Researcher: The target is a SET domain-containing protein-lysine N-methyltransferase from the Terrabacteria group: MASEIYSYLHPAIELRALRQKGRFGLFATQEIPPGTLLTMWGGKVVNSQAYAQLSPFLRTHGLQIEDDLFQVPLSPDDPADFFNHSCNPNAGFNSPISLVSMREICEGEEVCFDYAMSEDNHFDEFTCQCAAICCRGEITGKDWLLPELQNRYNGFFSPYLQRRIDGQSDSAKKESN

The starting minibinder is: MSEEEKAEYLKAFNLYAAVLRKQVERGDDPDDEEELEEIEEFIAEFKKGDPDELVKKYEFFRR

Structure prediction before any mutation:
Amino acid sequence: MASEIYSYLHPAIELRALRQKGRFGLFATQEIPPGTLLTMWGGKVVNSQAYAQLSPFLRTHGLQIEDDLFQVPLSPDDPADFFNHSCNPNAGFNSPISLVSMREICEGEEVCFDYAMSEDNHFDEFTCQCAAICCRGEITGKDWLLPELQNRYNGFFSPYLQRRIDGQSDSAKKESN
Amino acid sequence: MSEEEKAEYLKAFNLYAAVLRKQVERGDDPDDEEELEEIEEFIAEFKKGDPDELVKKYEFFRR
């Protein structure tokens, strides 16, 4: 059965079926240099009200792109929609709808981003199983507020969150007036 | 479960089976063949049976 593909996925990234039934992962099939465009998501844009009315499947595969806007898949089977969360990611945002490599990604390595880079909502919160030493355990829609993550991921947050984080710095500077 | 929601799940299950089928052909993990048989049986049951109960029985698409 042919499926409609509406997103860009870097040709060195392969979708794989993981042992836990129904789970996917996106893996590098060769070395990927830092700063490489990994994906650019297609889809449709809806507001928070419409998003909340979507199926549970779609609400866990959508992407927050602004305060009150979400991008959702046009189809549940676009490989680019299956990036997993990691508390020790190798990918980050360079636009509201695209990821770049934060560092060199080795052949065989799973390509992941930290969902804190884009989410400011409670639609997809979970207990993390990424096994990273720095794993937060619980992934929430407010993790972007954590100062350690703001430092670590500076410049790799989705633009709407990066603007908020930068505005916190501007507010601190304003007291010198 | 709505018919639209059922169709969404079927597309995702079919993708999983298709990806797994390629892994079986490559021979990456001998357990993949059993997994493929299980998912194909599940898809057949999902089309005929009670979709809500079957989704609960298998923890598909969990993070």

Modeller: All structures and outcomes here are computed predictions, untested by experiment.

Researcher: In the binder's first helix, Lys11 rests against target Pro76 and Asp77, and Leu20 against target Ala17. What's the likely effect of K11H with L20Y?

Modeller: Likely a loss in binding, so the starting sequence remains the working design. His11 keeps only Pro76, while Tyr20 still meets Ala17. Removing positive charge near Asp77 or adding bulk over Ala17 could be responsible.

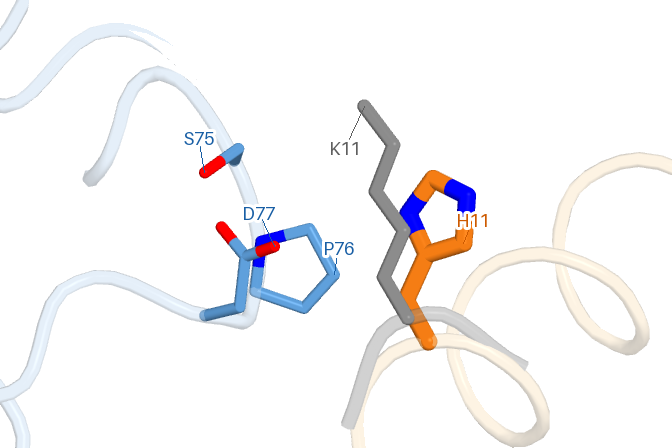
K11H beside target Pro76 and Asp77, with the old side chain gray, the new one orange and target residues blue. Dashes in these pictures mark polar contacts in a single prediction; some don't hold up in repeat predictions, and the text doesn't count them.

Researcher: Binder Val19, in the same helix, lies against target strand residues Leu15, Arg16 and Ala17. Is V19F likely to make the binder stickier?

Modeller: No, likely far less sticky. Phe19 touches target Leu15 and Phe24 but leaves Arg16 and Ala17. The ring is probably too large for valine's place against the strand.

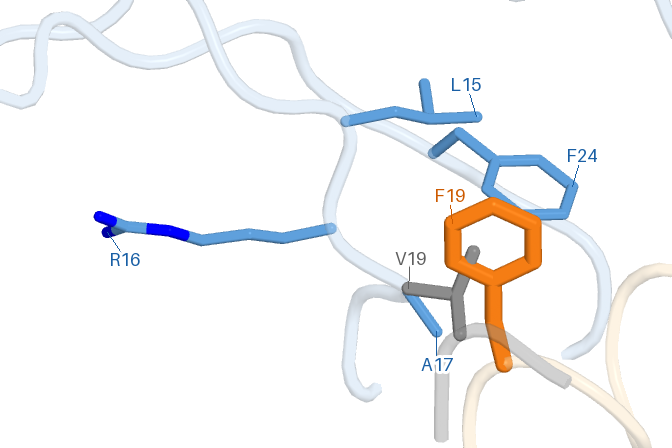
V19F among target Leu15, Arg16, Ala17 and Phe24.

Researcher: Binder Lys11 contacts target Pro76 and Asp77, while binder loop residue Glu59 grazes target Lys21. Is the K11R, E59K mutant expected to keep, gain or lose binding?

Modeller: Likely to keep it, and neither substitution is adopted. Arg11 adds a salt bridge to Asp77, and Lys59 skims target Lys21 and Arg23. Binder Asp32 loses its bridge to target Arg19, perhaps offsetting the gain.

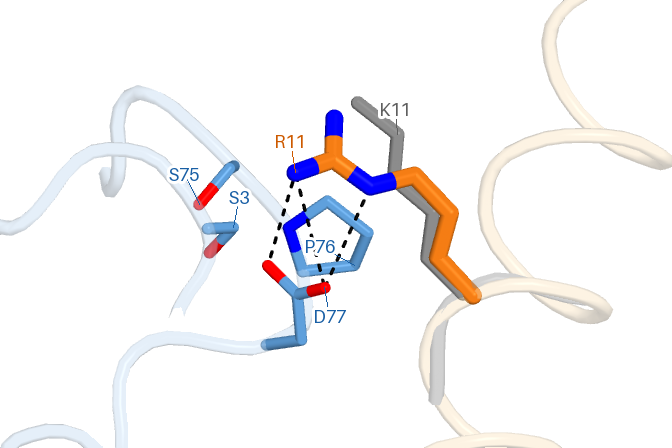
K11R near target Pro76 and Asp77.

Researcher: Binder Ala12, in the first helix, touches target Phe57; Lys57, in the third, has no lasting target contact. Briefly: A12V with K57Y, and binding?

Modeller: Predicted to improve it, making this the working design. Val12 reaches target Phe24, Phe57 and Pro76, while Tyr57 stays off the interface. Valine plausibly fills a hydrophobic gap, though its contribution isn't isolated.

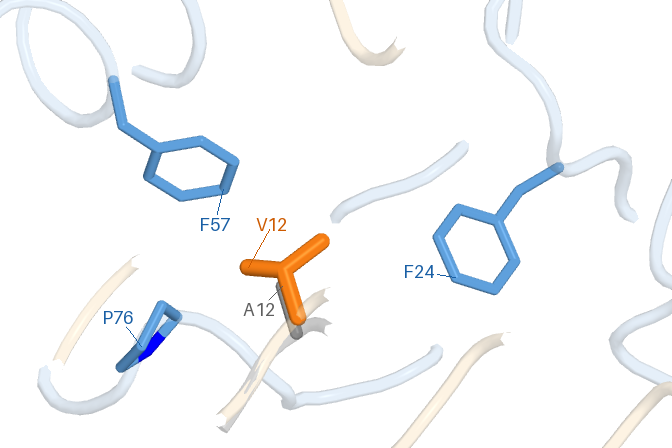
A12V among target Phe24, Phe57 and Pro76.

Researcher: Glu8, in the binder's first helix, hydrogen-bonds to target Ser55 and touches Pro76. Claim: the E8Q mutant and the working design bind about equally. True or false?

Modeller: True, about equally in the predictions, and Glu8 stays. Gln8 keeps Pro76 but loses the hydrogen bond, which may be worth little or be offset by new contacts with target Lys21 and Gly22.

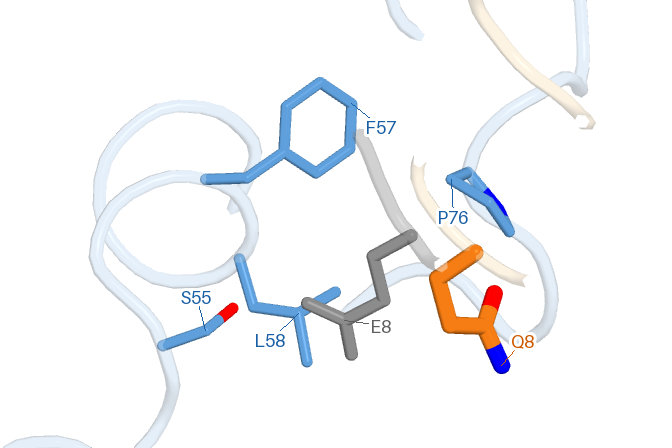
E8Q near target Ser55 and Pro76.

Researcher: Next door, binder Tyr9 only brushes target Pro56. What's the likely effect of Y9R?

Modeller: Likely a gain in binding, so Arg9 joins the working design. It merely grazes target Pro56 and Phe57, but binder Glu5 now meets target Ser55, and binder Glu8 meets target Phe57 and Leu58. The benefit may be indirect, through better seating of the helix.

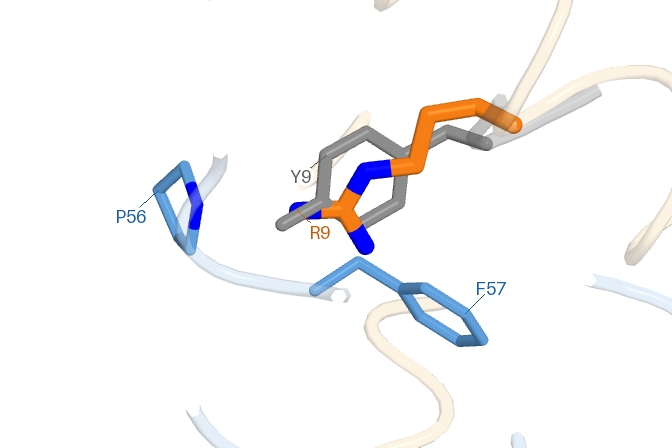
Y9R beside target Pro56 and Phe57.

Researcher: In the binder's tail loop, Tyr58 lies against target Lys21 and Gly22. Binder Phe60 contacts target Gly22 and Phe24, and its backbone hydrogen-bonds to Gly22 and His61. Is Y58F with F60L likely to be stickier?

Modeller: No, likely less sticky. Phe58 keeps both contacts, but Leu60 makes none that last. The aromatic ring at 60 may hold the tail in position, though Y58F could also contribute.

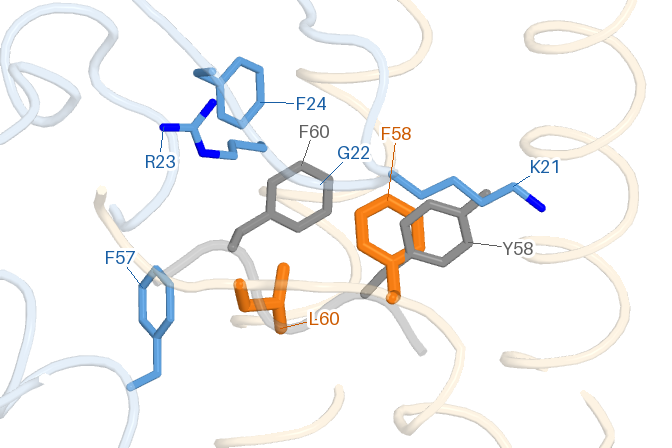
F60L and Y58F near target Lys21, Gly22 and Phe24.

Researcher: Binder Leu20 touches target Ala17, and binder Tyr58 touches target Lys21 and Gly22. Should the L20F, Y58H mutant keep, gain or lose binding?

Modeller: Likely to lose a great deal. Phe20 still meets Ala17, but His58 disengages, and binder Phe60 loses target Phe24 and His61. A loosened tail, excess bulk at 20, or both may explain it.

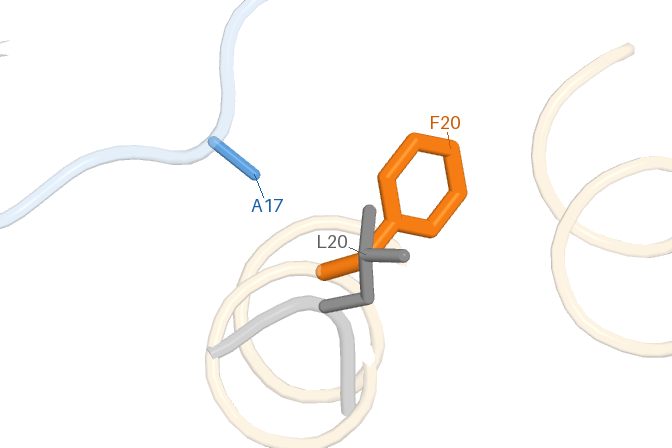
L20F beside target Ala17.

Researcher: Tyr16, in the binder's first helix, contacts target Ala17 and Phe24. The binder's last residue, Arg63, salt-bridges to target Asp124, touches Phe126 and bonds through its backbone to Asn84. Briefly: Y16P with R63M, and binding?

Modeller: Predicted to impair it severely. The binder shifts on the target, Pro16 keeps only Phe24, and Met63 just skims target Thr60 and His61. Proline probably disrupts the helix, and methionine cannot replace the salt bridge.

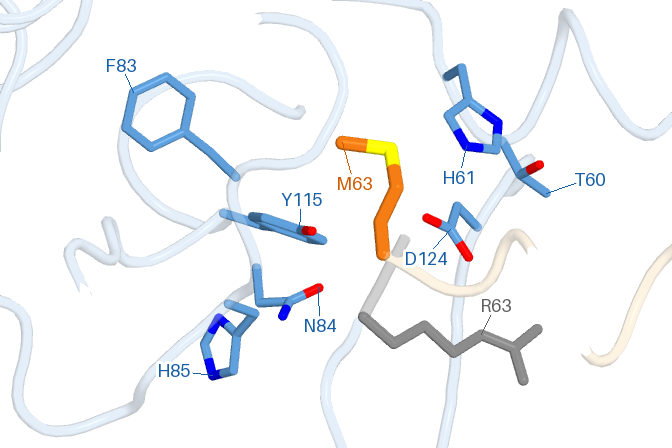
R63M with target Thr60, His61, Asn84 and Asp124.

Researcher: Arg26, in the binder's first helix, pairs with target Glu14 but sits near the like-charged Arg16. Binder Phe60 engages target Gly22, Phe24 and His61. Claim: R26L with F60L leaves binding about equal. True or false?

Modeller: False; the mutant is predicted to bind worse. Leu26 loses touch with the target, and Leu60 only brushes target Gly22 and Phe57. The lost salt bridge and tail contacts probably outweigh any relief from repulsion.

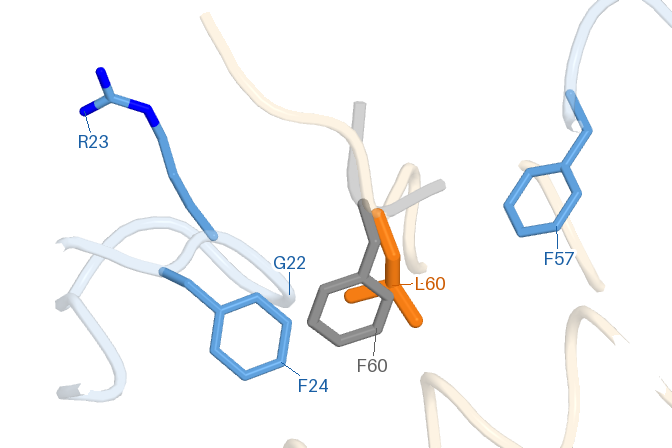
F60L near target Gly22, Phe24 and Phe57.

Researcher: Binder Tyr57 has no persistent partner, whereas Phe60 has those contacts with target Gly22, Phe24 and His61. What's the likely effect of Y57K with F60H?

Modeller: Likely a loss in binding. Lys57 also stays clear, and His60 only grazes target Lys21 and Arg23. A smaller, polar ring seems a poor replacement for phenylalanine, although the reversion at 57 may matter too.

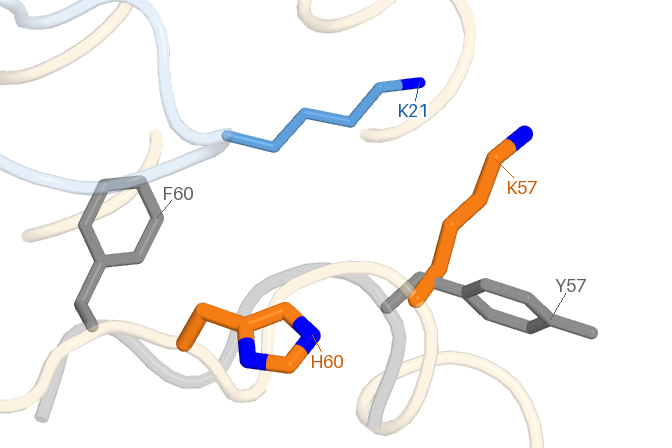
F60H and Y57K with target Lys21, the old binder overlaid on the new pose.

Researcher: Gln23, in the binder's first helix, touches target Ala17 and hydrogen-bonds to its backbone; binder Glu59 brushes target Phe57. Is Q23H with E59L likely to be stickier?

Modeller: No, likely less sticky. His23 meets target Arg16 and Ala17 without that bond, while Leu59 gains backbone hydrogen bonds to target Lys21 and Arg23. These apparently fail to offset the losses, which include contacts from binder Glu5 and Glu8.

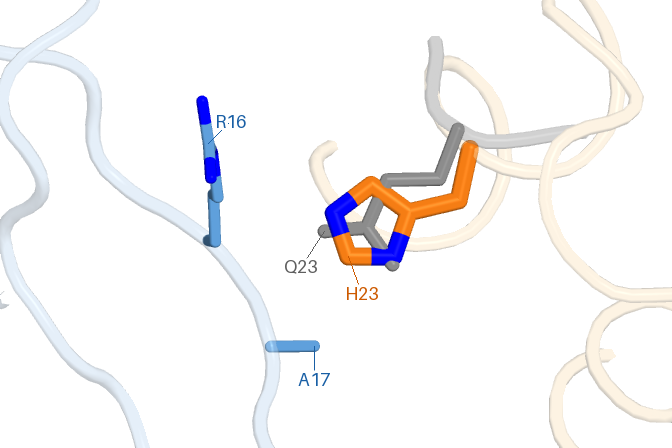
Q23H beside target Arg16 and Ala17.

Researcher: Glu35, in the binder's second helix, touches target Lys21, and Phe61, in its tail, touches target Thr60. Is the E35R, F61P mutant expected to keep, gain or lose binding?

Modeller: Likely to gain binding, and both enter the working design. Arg35 hydrogen-bonds to the backbone of target Leu18, Pro61 rests on target Arg23, and binder Arg62 gains contacts with target Asp81. Proline may stiffen the tail in a useful shape, but either substitution could drive the gain.

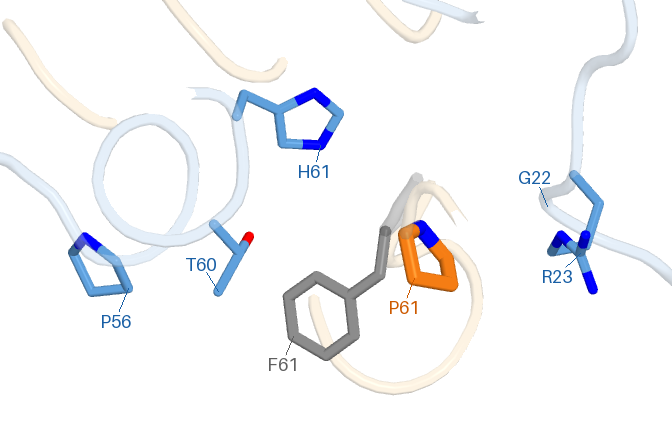
F61P near target Arg23, Thr60 and His61.

Researcher: Binder Lys11 still lies against target Pro76 and Asp77. Briefly: K11L and binding?

Modeller: No real effect is predicted, so Lys11 stays. Leu11 keeps both contacts, suggesting that a nonpolar chain suffices here and the charge is dispensable.

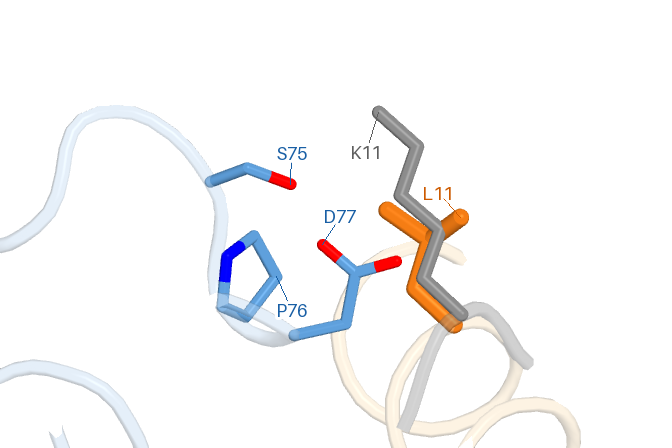
K11L beside target Pro76 and Asp77.

Researcher: Take that same lysine, along with binder Glu59, which now skims target Gly22 and Phe57. Claim: the K11F, E59F mutant binds about as well as the working design. True or false?

Modeller: False; it is predicted to bind far worse. Phe11 keeps target Pro76 and Asp77, Phe59 grazes target Lys21 through Arg23, and binder Phe60 loses its backbone bond to target Gly22. The contacts don't fully explain so large a drop.

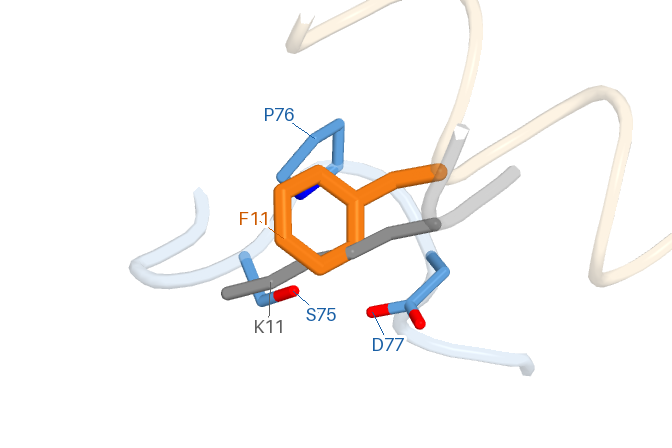
K11F near target Pro76 and Asp77.

Researcher: Binder loop residue Asp29 salt-bridges to target Arg19. In the binder's tail, Arg62 bridges to target Asp81, touches His61 and Phe82, and hydrogen-bonds to the Gly62 and Asp81 backbones. What's the likely effect of D29E with R62E?

Modeller: Likely a loss in binding. Neither glutamate holds a target contact. Asp81 probably repels Glu62, while the longer Glu29 may be poorly placed for Arg19.

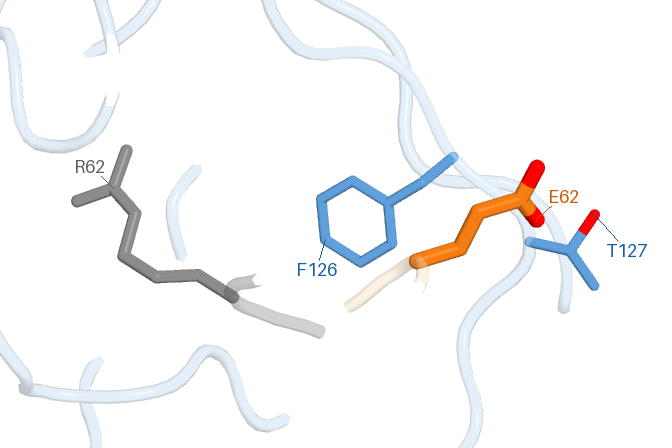
R62E with target Phe126 and Thr127, the old binder overlaid on the new pose.

Researcher: Glu5, early in the binder's first helix, rests against target Ser55 and Pro56. Is E5M likely to make the binder stickier?

Modeller: No, likely less sticky. Met5 only brushes those residues. They lie at the start of a target helix, where a negative side chain may fit better than a hydrophobic one.

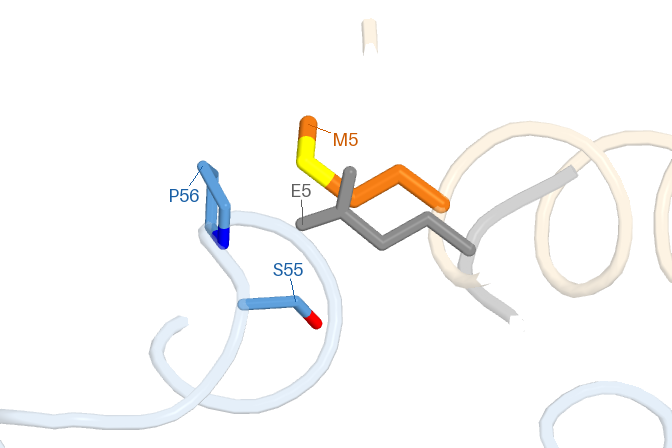
E5M beside target Ser55 and Pro56.

Researcher: Which design is best overall?

Modeller: The one carrying Y9R, A12V, E35R, K57Y and F61P, predicted to bind far better than the start, with a confidently modelled interface: MSEEEKAERLKVFNLYAAVLRKQVERGDDPDDEERLEEIEEFIAEFKKGDPDELVKYYEFPRR

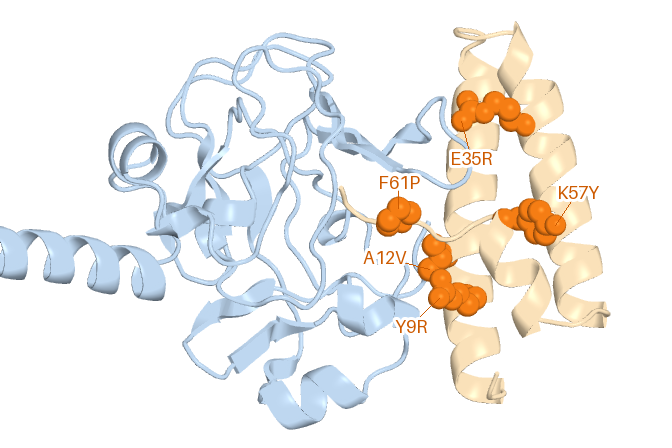
The final complex, with the target pale blue, the binder pale orange and side chains that differ from the start as orange spheres.

Researcher: What does this target want from a binder?

Modeller: The predictions favor a helix presenting Val12, Leu15, Tyr16 and Val19 to the hydrophobic surface around target Leu15, Ala17, Phe24 and Phe57. Around that core, they favor polar binder residues: Glu5 and Arg9 near target Pro56, Gln23 and Arg35 bonding to target backbone, Arg26 facing target Glu14, and Asp29 facing target Arg19. In the binder's tail, they favor aromatic Phe60 against target Gly22 and Phe24, then Pro61, then Arg62 and Arg63 paired with target Asp81 and Asp124.

Binder position 8 appears to tolerate glutamine, and 11 leucine or arginine. The clearest things to avoid are phenylalanine at 19 and methionine at 5. Paired substitutions argue, less certainly, against rings at 11 or 20, proline within the first helix, and replacing Phe60 or either tail arginine.